The binder covered a surface made mostly of loops, with a little helix and strand, on a bacterial GDP-mannose pyrophosphatase. The patch offered small nonpolar side chains and exposed backbone, interspersed with a few charged residues.

Target sequence: MRELRRSEVFDAGFFRVERVSLEGRASPVTLLRMPDWVMAVAVNPAGRFVLVRQHRFGIAAETVEPAGGLVDAGEAPAAAALRELGEETGYAGATAEPLGFTHPNPVLQDNRCHFFLVREAVQVGAPHADAEEVVAPVVMGRAEVEAALAEGRIAHALAELALRRALAVL

Starting minibinder, 83 residues: STEDLIKRVIKIAIKQASGEFNPKEPVPKHAFFETDDGLVIRGKFEDDDKDKGKSVIIDFKIKYKKDGKKIEKDIRIKVKKKN

Modelled complex:
Amino acid sequence: MRELRRSEVFDAGFFRVERVSLEGRASPVTLLRMPDWVMAVAVNPAGRFVLVRQHRFGIAAETVEPAGGLVDAGEAPAAAALRELGEETGYAGATAEPLGFTHPNPVLQDNRCHFFLVREAVQVGAPHADAEEVVAPVVMGRAEVEAALAEGRIAHALAELALRRALAVL
Amino acid sequence: STEDLIKRVIKIAIKQASGEFNPKEPVPKHAFFETDDGLVIRGKFEDDDKDKGKSVIIDFKIKYKKDGKKIEKDIRIKVKKKN
């Protein structure tokens, strides 16, 4: 379908709402525009996973997830993964190995979420999360992660995918 | 082995001190690693005053058990910053 017109109808800062008119379509589609996202599954030298416990306002609940966040303008996704890991947990790792990407919601969004495995993760500082975020690092063994996945305790769909992709290569 | 874990943790701390992972961020102040069987590694990072902060000094304190004995080691490393 050919794009005929695009207009921004709301700017929330980190995402924008747009209306796009397409040739052959009677009504415009509503899209969300936002930066790419990363998730970093970090594993320490003893083979334990470094995750974050945080509050997710959309479900009014705490979740356990890999470290992650938005890719900054001009930033490579691998660098964003290492930066977010450091900011949320205080951990640094040797490299960010790509585990591919997915589209978080292709019904509405054009962005990607990139997954990375970060081996040899060691805590080298304190977390520096925003004052408005409640984020605490959690260290979990492989069996504990597998049990959490099996029992449905990993609530975020992308977190589950990131952990399953990491487990497939570990 | 415990010795292998110690080497790997020290390697990561050295890379962080040099700015290899995050060259635009400040040098961290400390590092920490532990295991369930009692290995504890702590590092303190300080800029080297004598070379105008072009190097970082890391003081590691390492504690673990070997053959039923508690072992403590202090290791001092000087790391040149990449910028």
């Amino acid at each position: 379908m050919r794009e005929l017109r695009r207009s921004e109808v709301f700017d929330a800062g980190f995402f924008r709402v747009e209306r796009v008119s397409l040739e052959g379509r009677a009504s415009p589609v509503t899209l969300l525009r936002m930066p790419d996202w990363v998730m970093a599954v970090a594993v320490n030298p003893a083979g334990r996973f470094v995750l974050v416990r945080q509050h997710r306002f959309g479900i009014a609940a705490e979740t356990v997830e890999p470290a992650g966040g938005l890719v900054d303008a001009g930033e490579a996704p691998a660098a964003a993964a290492l930066r977010e890991l450091g900011e949320e947990t205080g951990y640094a790792g040797a490299t960010a190995e790509p585990l591919g990407f997915t589209h978080p919601n292709p019904v509405l969004q054009d962005n990607r979420c990139h997954f990375f495995l970060v081996r040899e993760a060691v805590q080298v500082g304190a977390p520096h999360a925003d004052a408005e975020e409640v984020v605490a690092p959690v260290v979990m063994g492989r069996a504990e992660v597998e049990a959490a996945l099996a029992e449905g305790r990993i609530a975020h769909a992308l977190a589950e995918l990131a952990l399953r992709r990491a487990l497939a290569v570990l | 082995s415990t010795e292998d874990l110690i080497k790997r943790v020290i390697k990561i701390a050295i890379k962080q001190a040099s700015g290899e992972f995050n060259p635009k961020e400040p040098v961290p102040k400390h590092a920490f690693f532990e295991t369930d069987d009692g290995l504890v590694i702590r590092g303190k990072f300080e800029d080297d005053d004598k070379d105008k902060g072009k190097s970082v000094i890391i003081d590691f304190k390492i504690k673990y058990k070997k053959d039923g004995k508690k072992i403590e080691k202090d290791i001092r490393i000087k790391v040149k910053k990449k910028n």

All structures and binding outcomes in this ranked series of variants are computational estimates, and none was measured.

In the starting model, the binder's first helix laid L5, R8, V9, I12 and Q16 across target residues P45, A94, E120, V122 and V124. Binder loop residue F21 rested on target A92, G93 and A94, while binder P28 met target V124. The binder's first strand contributed H30 through F33, with a backbone-to-backbone hydrogen bond from F32 to target Q123, and binder D36 paired with target R48.

Trial 1 made the mutation R8->H in the first helix, and predicted affinity was lower than for the starting design. The arginine had lain against target P45, hydrogen bonded to its backbone and formed a salt bridge with target E120. The variant could not be placed reliably on the target, but histidine, shorter and mostly uncharged, probably could not serve both partners.

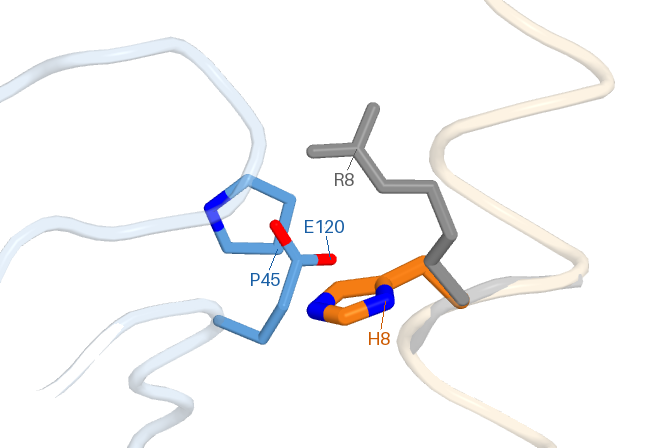
R8->H laid onto the earlier design's pose near target P45 and E120, with the old side chain gray, the new one orange and target residues blue. Dashes in these pictures mark polar contacts in a single prediction; the text goes by what most predictions agree on, which may be fewer bonds.

In trial 2, V9->K reduced predicted binding. Binder V9, also on the first helix, had made a nonpolar contact with target V122. No dependable pose emerged for the variant; a long, charged side chain plausibly fitted poorly where two valines had met.

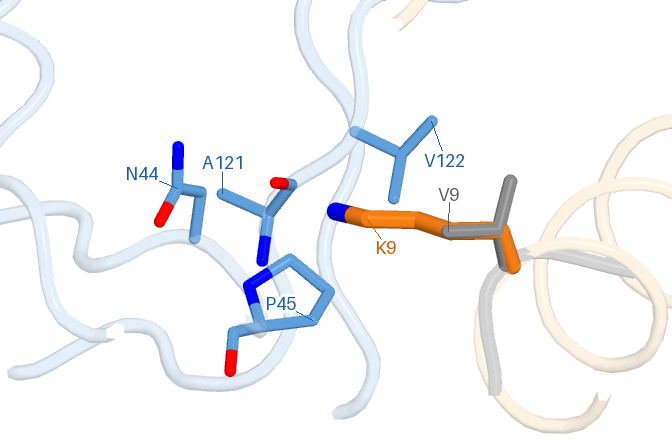
V9->K laid onto the earlier design's pose, with target N44, P45, A121 and V122.

R8->Q, in trial 3, was computed to be unfavorable. Glutamine can donate a hydrogen bond but has no charge to pair with target E120 as arginine had. That may account for the loss, although the variant's binding geometry was uncertain.

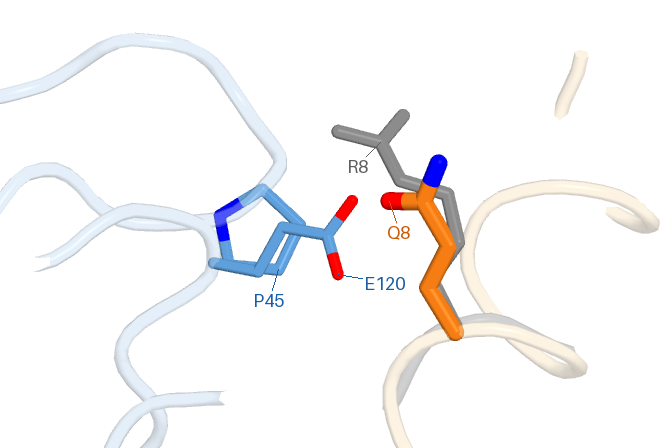
R8->Q beside target P45 and E120.

Trial 4 tested F33->H, which lowered predicted affinity. From the first strand, the phenylalanine had rested against target N44 and P45. Histidine is smaller and more polar, and may cover a proline ring less well, but the model gave no trustworthy placement to check this against.

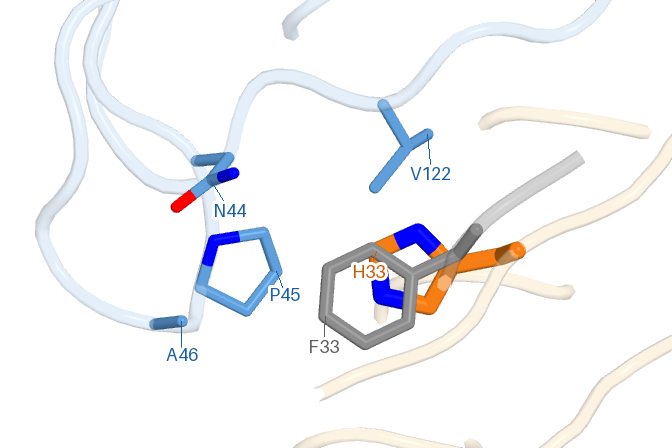
F33->H with target N44, P45, A46 and V122.

Predicted binding was reduced by D36->A in trial 5. This loop aspartate had formed a salt bridge with target R48, which a methyl group cannot do. The variant's pose was unresolved, and loss of the charge pair was the likeliest cause of the decline.

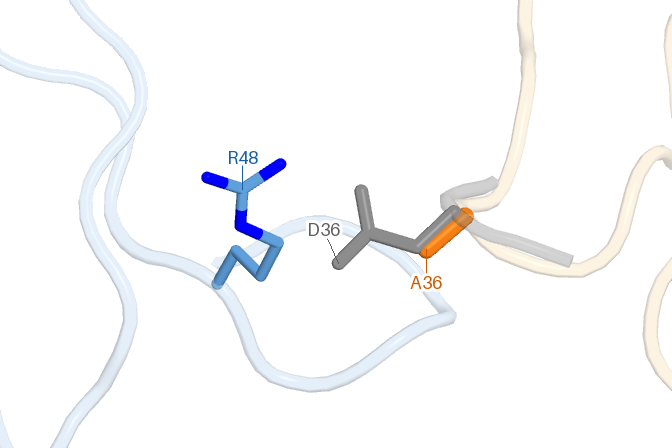
D36->A and target R48.

Trial 6 introduced R8->E, and predicted affinity fell. The mutation put a negative charge where arginine had paired with target E120. Repulsion between the two carboxylates was a reasonable inference, though there was no reliable complex in which to see it.

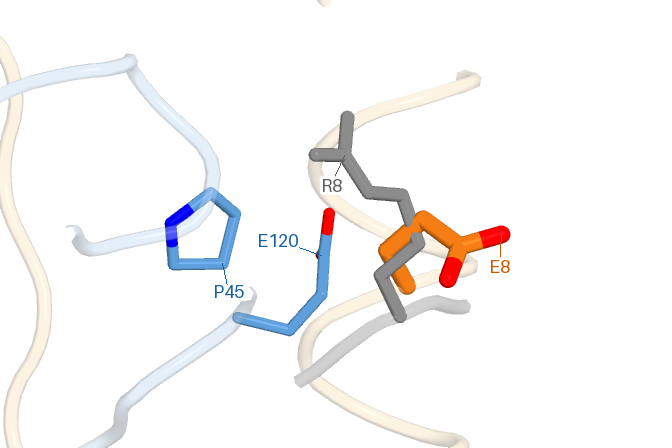
R8->E near target P45 and E120.

In trial 7, F33->T was computed to be unfavorable. The new contacts could not be assigned, but threonine lacks the broad face that had covered target N44 and P45. Together with the histidine variant, this suggested that the position needed a large nonpolar surface.

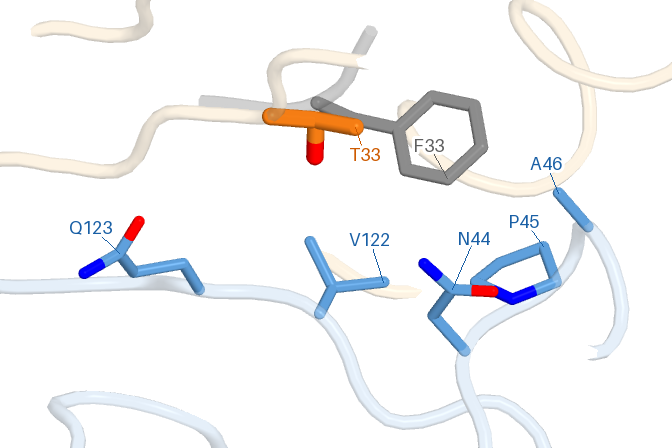
F33->T among target N44, P45, A46, V122 and Q123.

R8->N gave lower predicted affinity in trial 8. Asparagine is neutral and much shorter than arginine, so it was unlikely to link the backbone of target P45 with the side chain of E120. Its actual position remained uncertain.

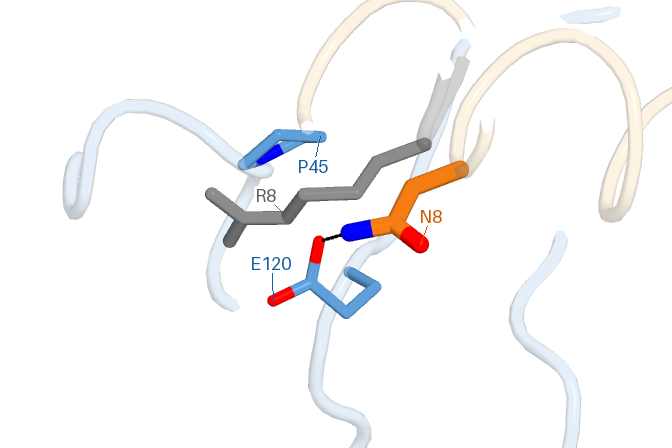
R8->N with target P45 and E120.

Trial 9, V9->M, reduced predicted binding. Methionine kept the side chain nonpolar where valine had touched target V122, yet the model settled on no convincing arrangement. Since lysine had also lost, the compact, branched shape of valine may have mattered as well as its hydrophobicity.

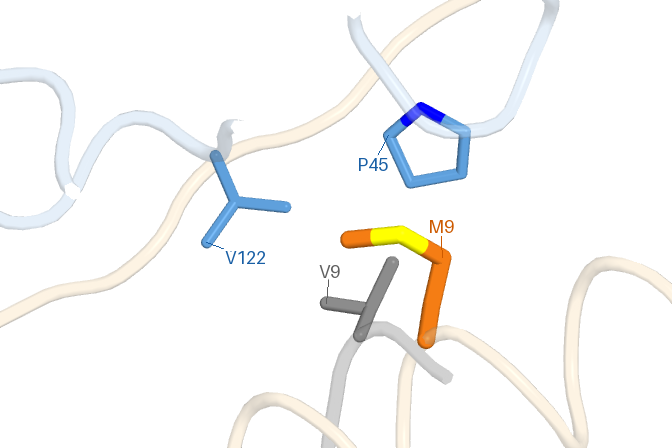
V9->M beside target P45 and V122.

With H30->L in trial 10, predicted affinity was lower, and the starting design remained the running best. Binder H30, on the first strand, had lain against target G125. The variant had no reliable pose, and that old contact did not explain the preference for histidine.

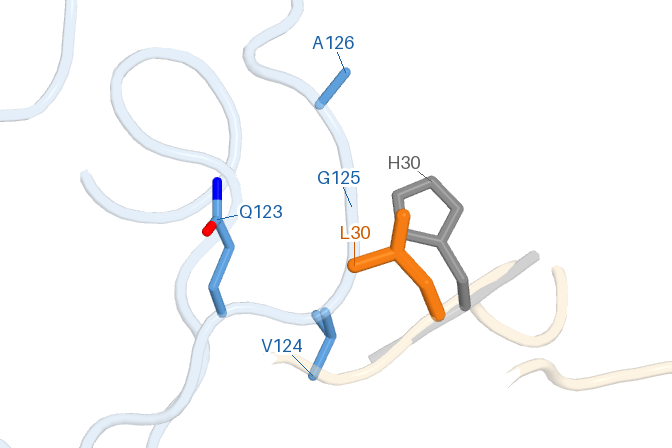
H30->L along target Q123, V124, G125 and A126.

Trial 11 tested I12->T, which improved predicted binding and was carried forward in the running best. From the first helix, isoleucine had touched target A94, E120 and V122. Threonine kept the V122 contact, met G93 and hydrogen bonded to the backbone of E120. Elsewhere, binder R8 gained packing against target E120, binder V9 against target P45 and binder K15 against target A94, while binder Q16 and A31 drew away from target V124. Threonine is branched like isoleucine but carries a hydroxyl, which probably suited the exposed backbone here, though the surrounding shifts may also have contributed.

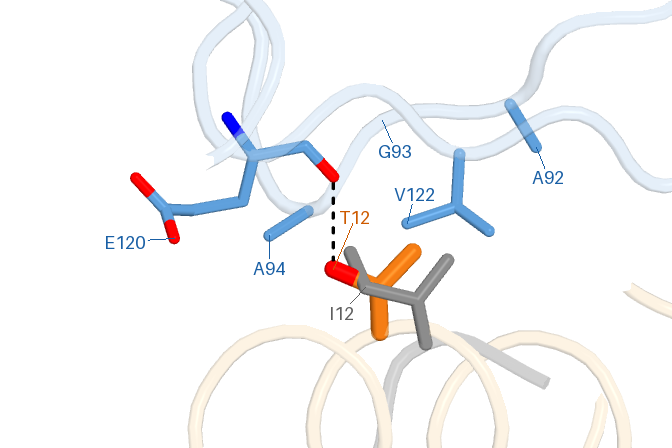
I12->T with target A92, G93, A94, E120 and V122.

In trial 12, A31->L was computed to be favorable, and the running best became I12->T/A31->L. On the first strand, alanine had only grazed target V122, Q123 and V124, whereas leucine reached both valines. Binder Q16 also gained a hydrogen bond to the backbone of target G93, and binder F33 a contact with target V122. The larger nonpolar side chain appeared to fill space that alanine had left open.

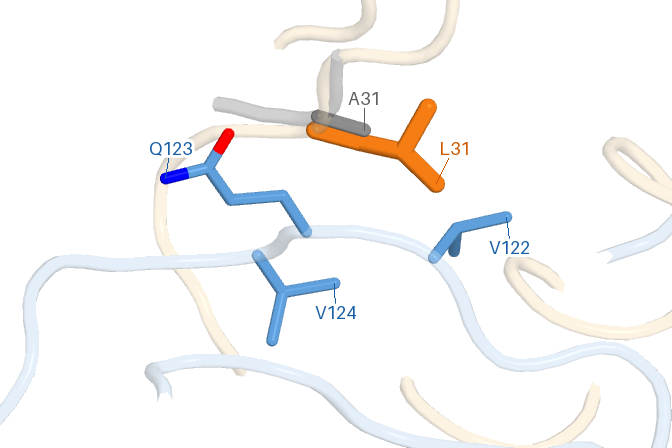
A31->L beside target V122, Q123 and V124.

K15->E, in trial 13, left predicted affinity far lower than that of the running best. The helix lysine had leaned on target A94, which glutamate scarcely reached. So small a change in contact did not explain so large a loss. The charge reversal may have contributed, but no particular repulsive partner was evident.

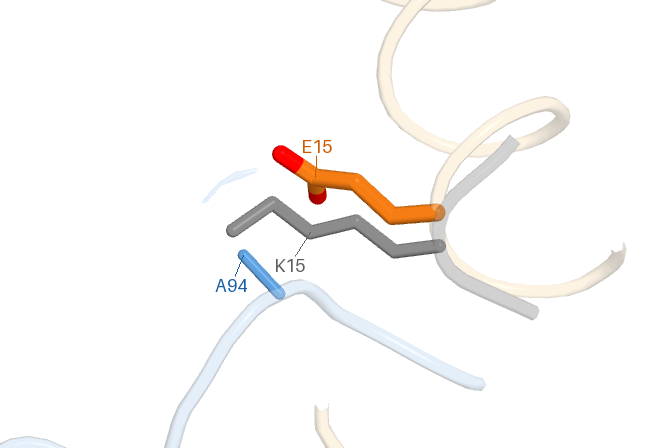
K15->E and target A94.

Trial 14 made the mutation P28->I, and predicted binding was reduced. Both side chains touched target V124 from the binder loop. However, the hydrogen bond from binder Q16 to target G93 disappeared, as did the contact of binder F33 with target V122. Proline restricts the backbone, so it may have held the loop in a shape that helped position other interface residues.

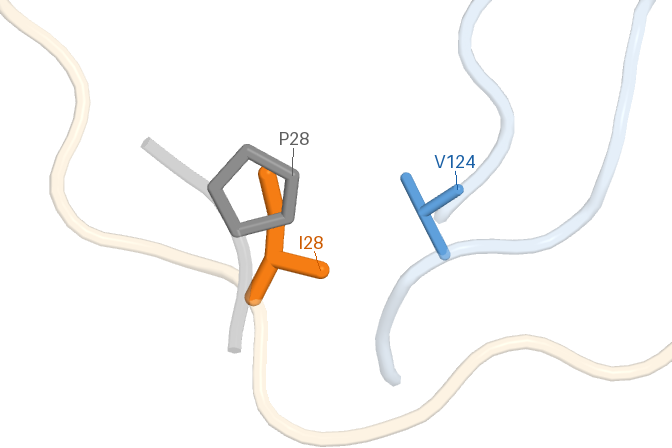
P28->I next to target V124.

In trial 15, Q16->L gave much higher predicted affinity and joined the running best. Glutamine, on the first helix, had touched target A92 and hydrogen bonded to the backbone of G93; leucine kept only the A92 contact. Packing was also lost between binder R8 and target E120, binder L31 and target V124, and binder F33 and target V122. The contacts alone therefore did not explain the large gain. Possibly leucine was cheaper to bury against a small nonpolar residue than an amide, which must shed its bound water.

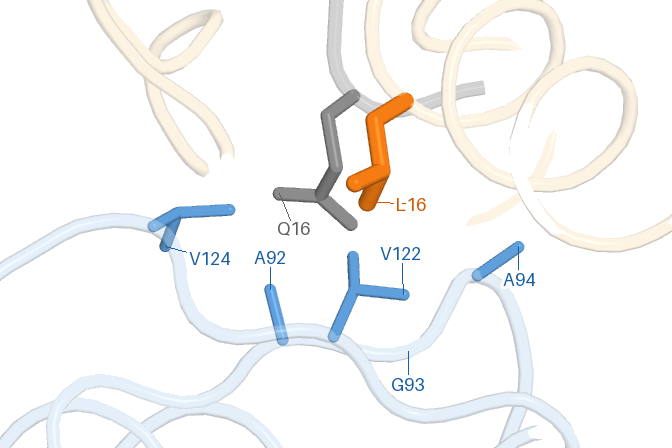
Q16->L among target A92, G93, A94, V122 and V124.

L31->T was computed to be unfavorable in trial 16, so leucine stayed. Threonine exchanged the leucine's contact with target V122 for a hydrogen bond to the backbone of target Q123. As alanine had also ranked below leucine, nonpolar coverage of V122 seemed to be worth more here than an added polar bond.

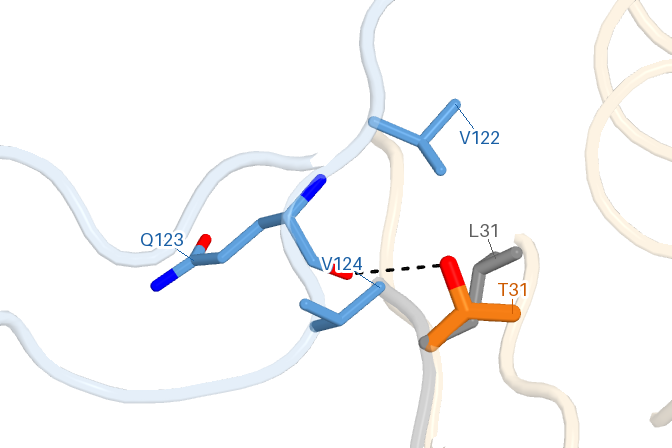
L31->T with target V122, Q123 and V124.

Trial 17 tested F21->V; predicted binding was essentially unchanged, and the mutation was not kept. The loop phenylalanine had by then been resting on target A94 and T95, while valine met target L82 and A94. Binder T12 gained a contact with target A94, and binder F33 regained one with target V122. These gains may have offset the loss of the ring.

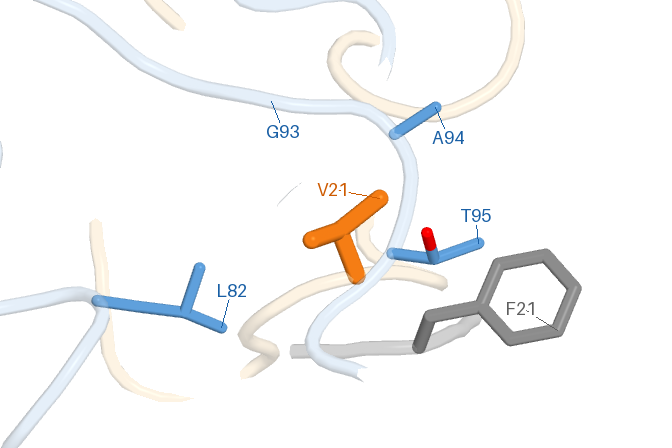
F21->V near target L82, G93, A94 and T95.

In trial 18, R8->M sharply reduced predicted binding. Methionine lay against target P45 and E120, but formed neither the hydrogen bond to the P45 backbone nor the salt bridge with E120. Because packing survived, the result pointed to arginine's polar interactions as its main contribution, in agreement with the histidine, glutamine, glutamate and asparagine variants.

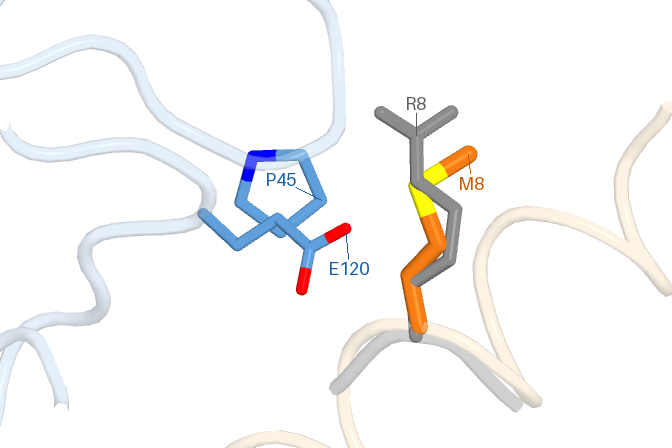
R8->M beside target P45 and E120.

The best design overall was I12->T/Q16->L/A31->L, from trial 15, with a confidently modelled interface and far higher predicted affinity than the start.

Final sequence: STEDLIKRVIKTAIKLASGEFNPKEPVPKHLFFETDDGLVIRGKFEDDDKDKGKSVIIDFKIKYKKDGKKIEKDIRIKVKKKN

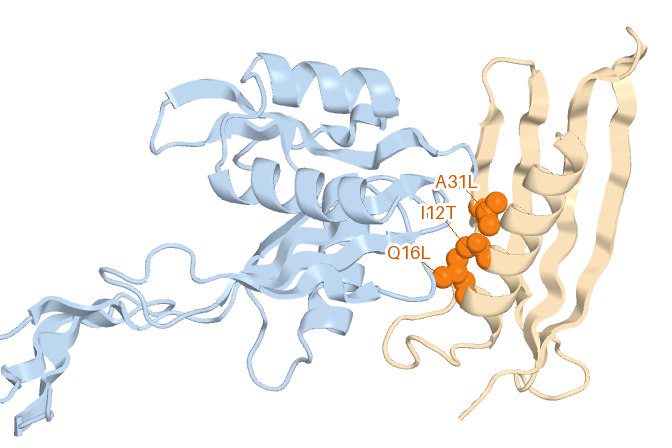
The whole final complex, with the target pale blue, the binder pale orange and the side chains that differ from the start (T12, L16 and L31) as orange spheres.

Against this target, the predictions favored a largely nonpolar interface held by a few specific polar links. On the binder's first helix, they favored arginine at position 8 to engage target P45 and E120, compact valine at 9 against target P45 and V122, and threonine at 12 to reach the E120 backbone. Further along, they preferred lysine at 15 beside target A94 and leucine at 16 on target A92. On the binder's strand, they favored histidine at 30, leucine at 31 over target V122 and phenylalanine at 33 over target N44, P45 and A46. The backbone bond from binder F32 to target Q123 persisted, although that position was never varied. In the binder's loops, proline at 28 and an aspartate at 36 facing target R48 were preferred, while position 21 accepted either phenylalanine or valine.

The predictions weighed most heavily against methionine at binder position 8 and glutamate at 15. They also disfavored every other tested replacement of R8, long side chains at 9, smaller polar ones at 31 or 33, and removal of the charge at 36. A hydrogen bond to the target's backbone was no guarantee of better predicted binding: it accompanied a gain at position 12, but at 16 and 31 the predictions favored leucine without one.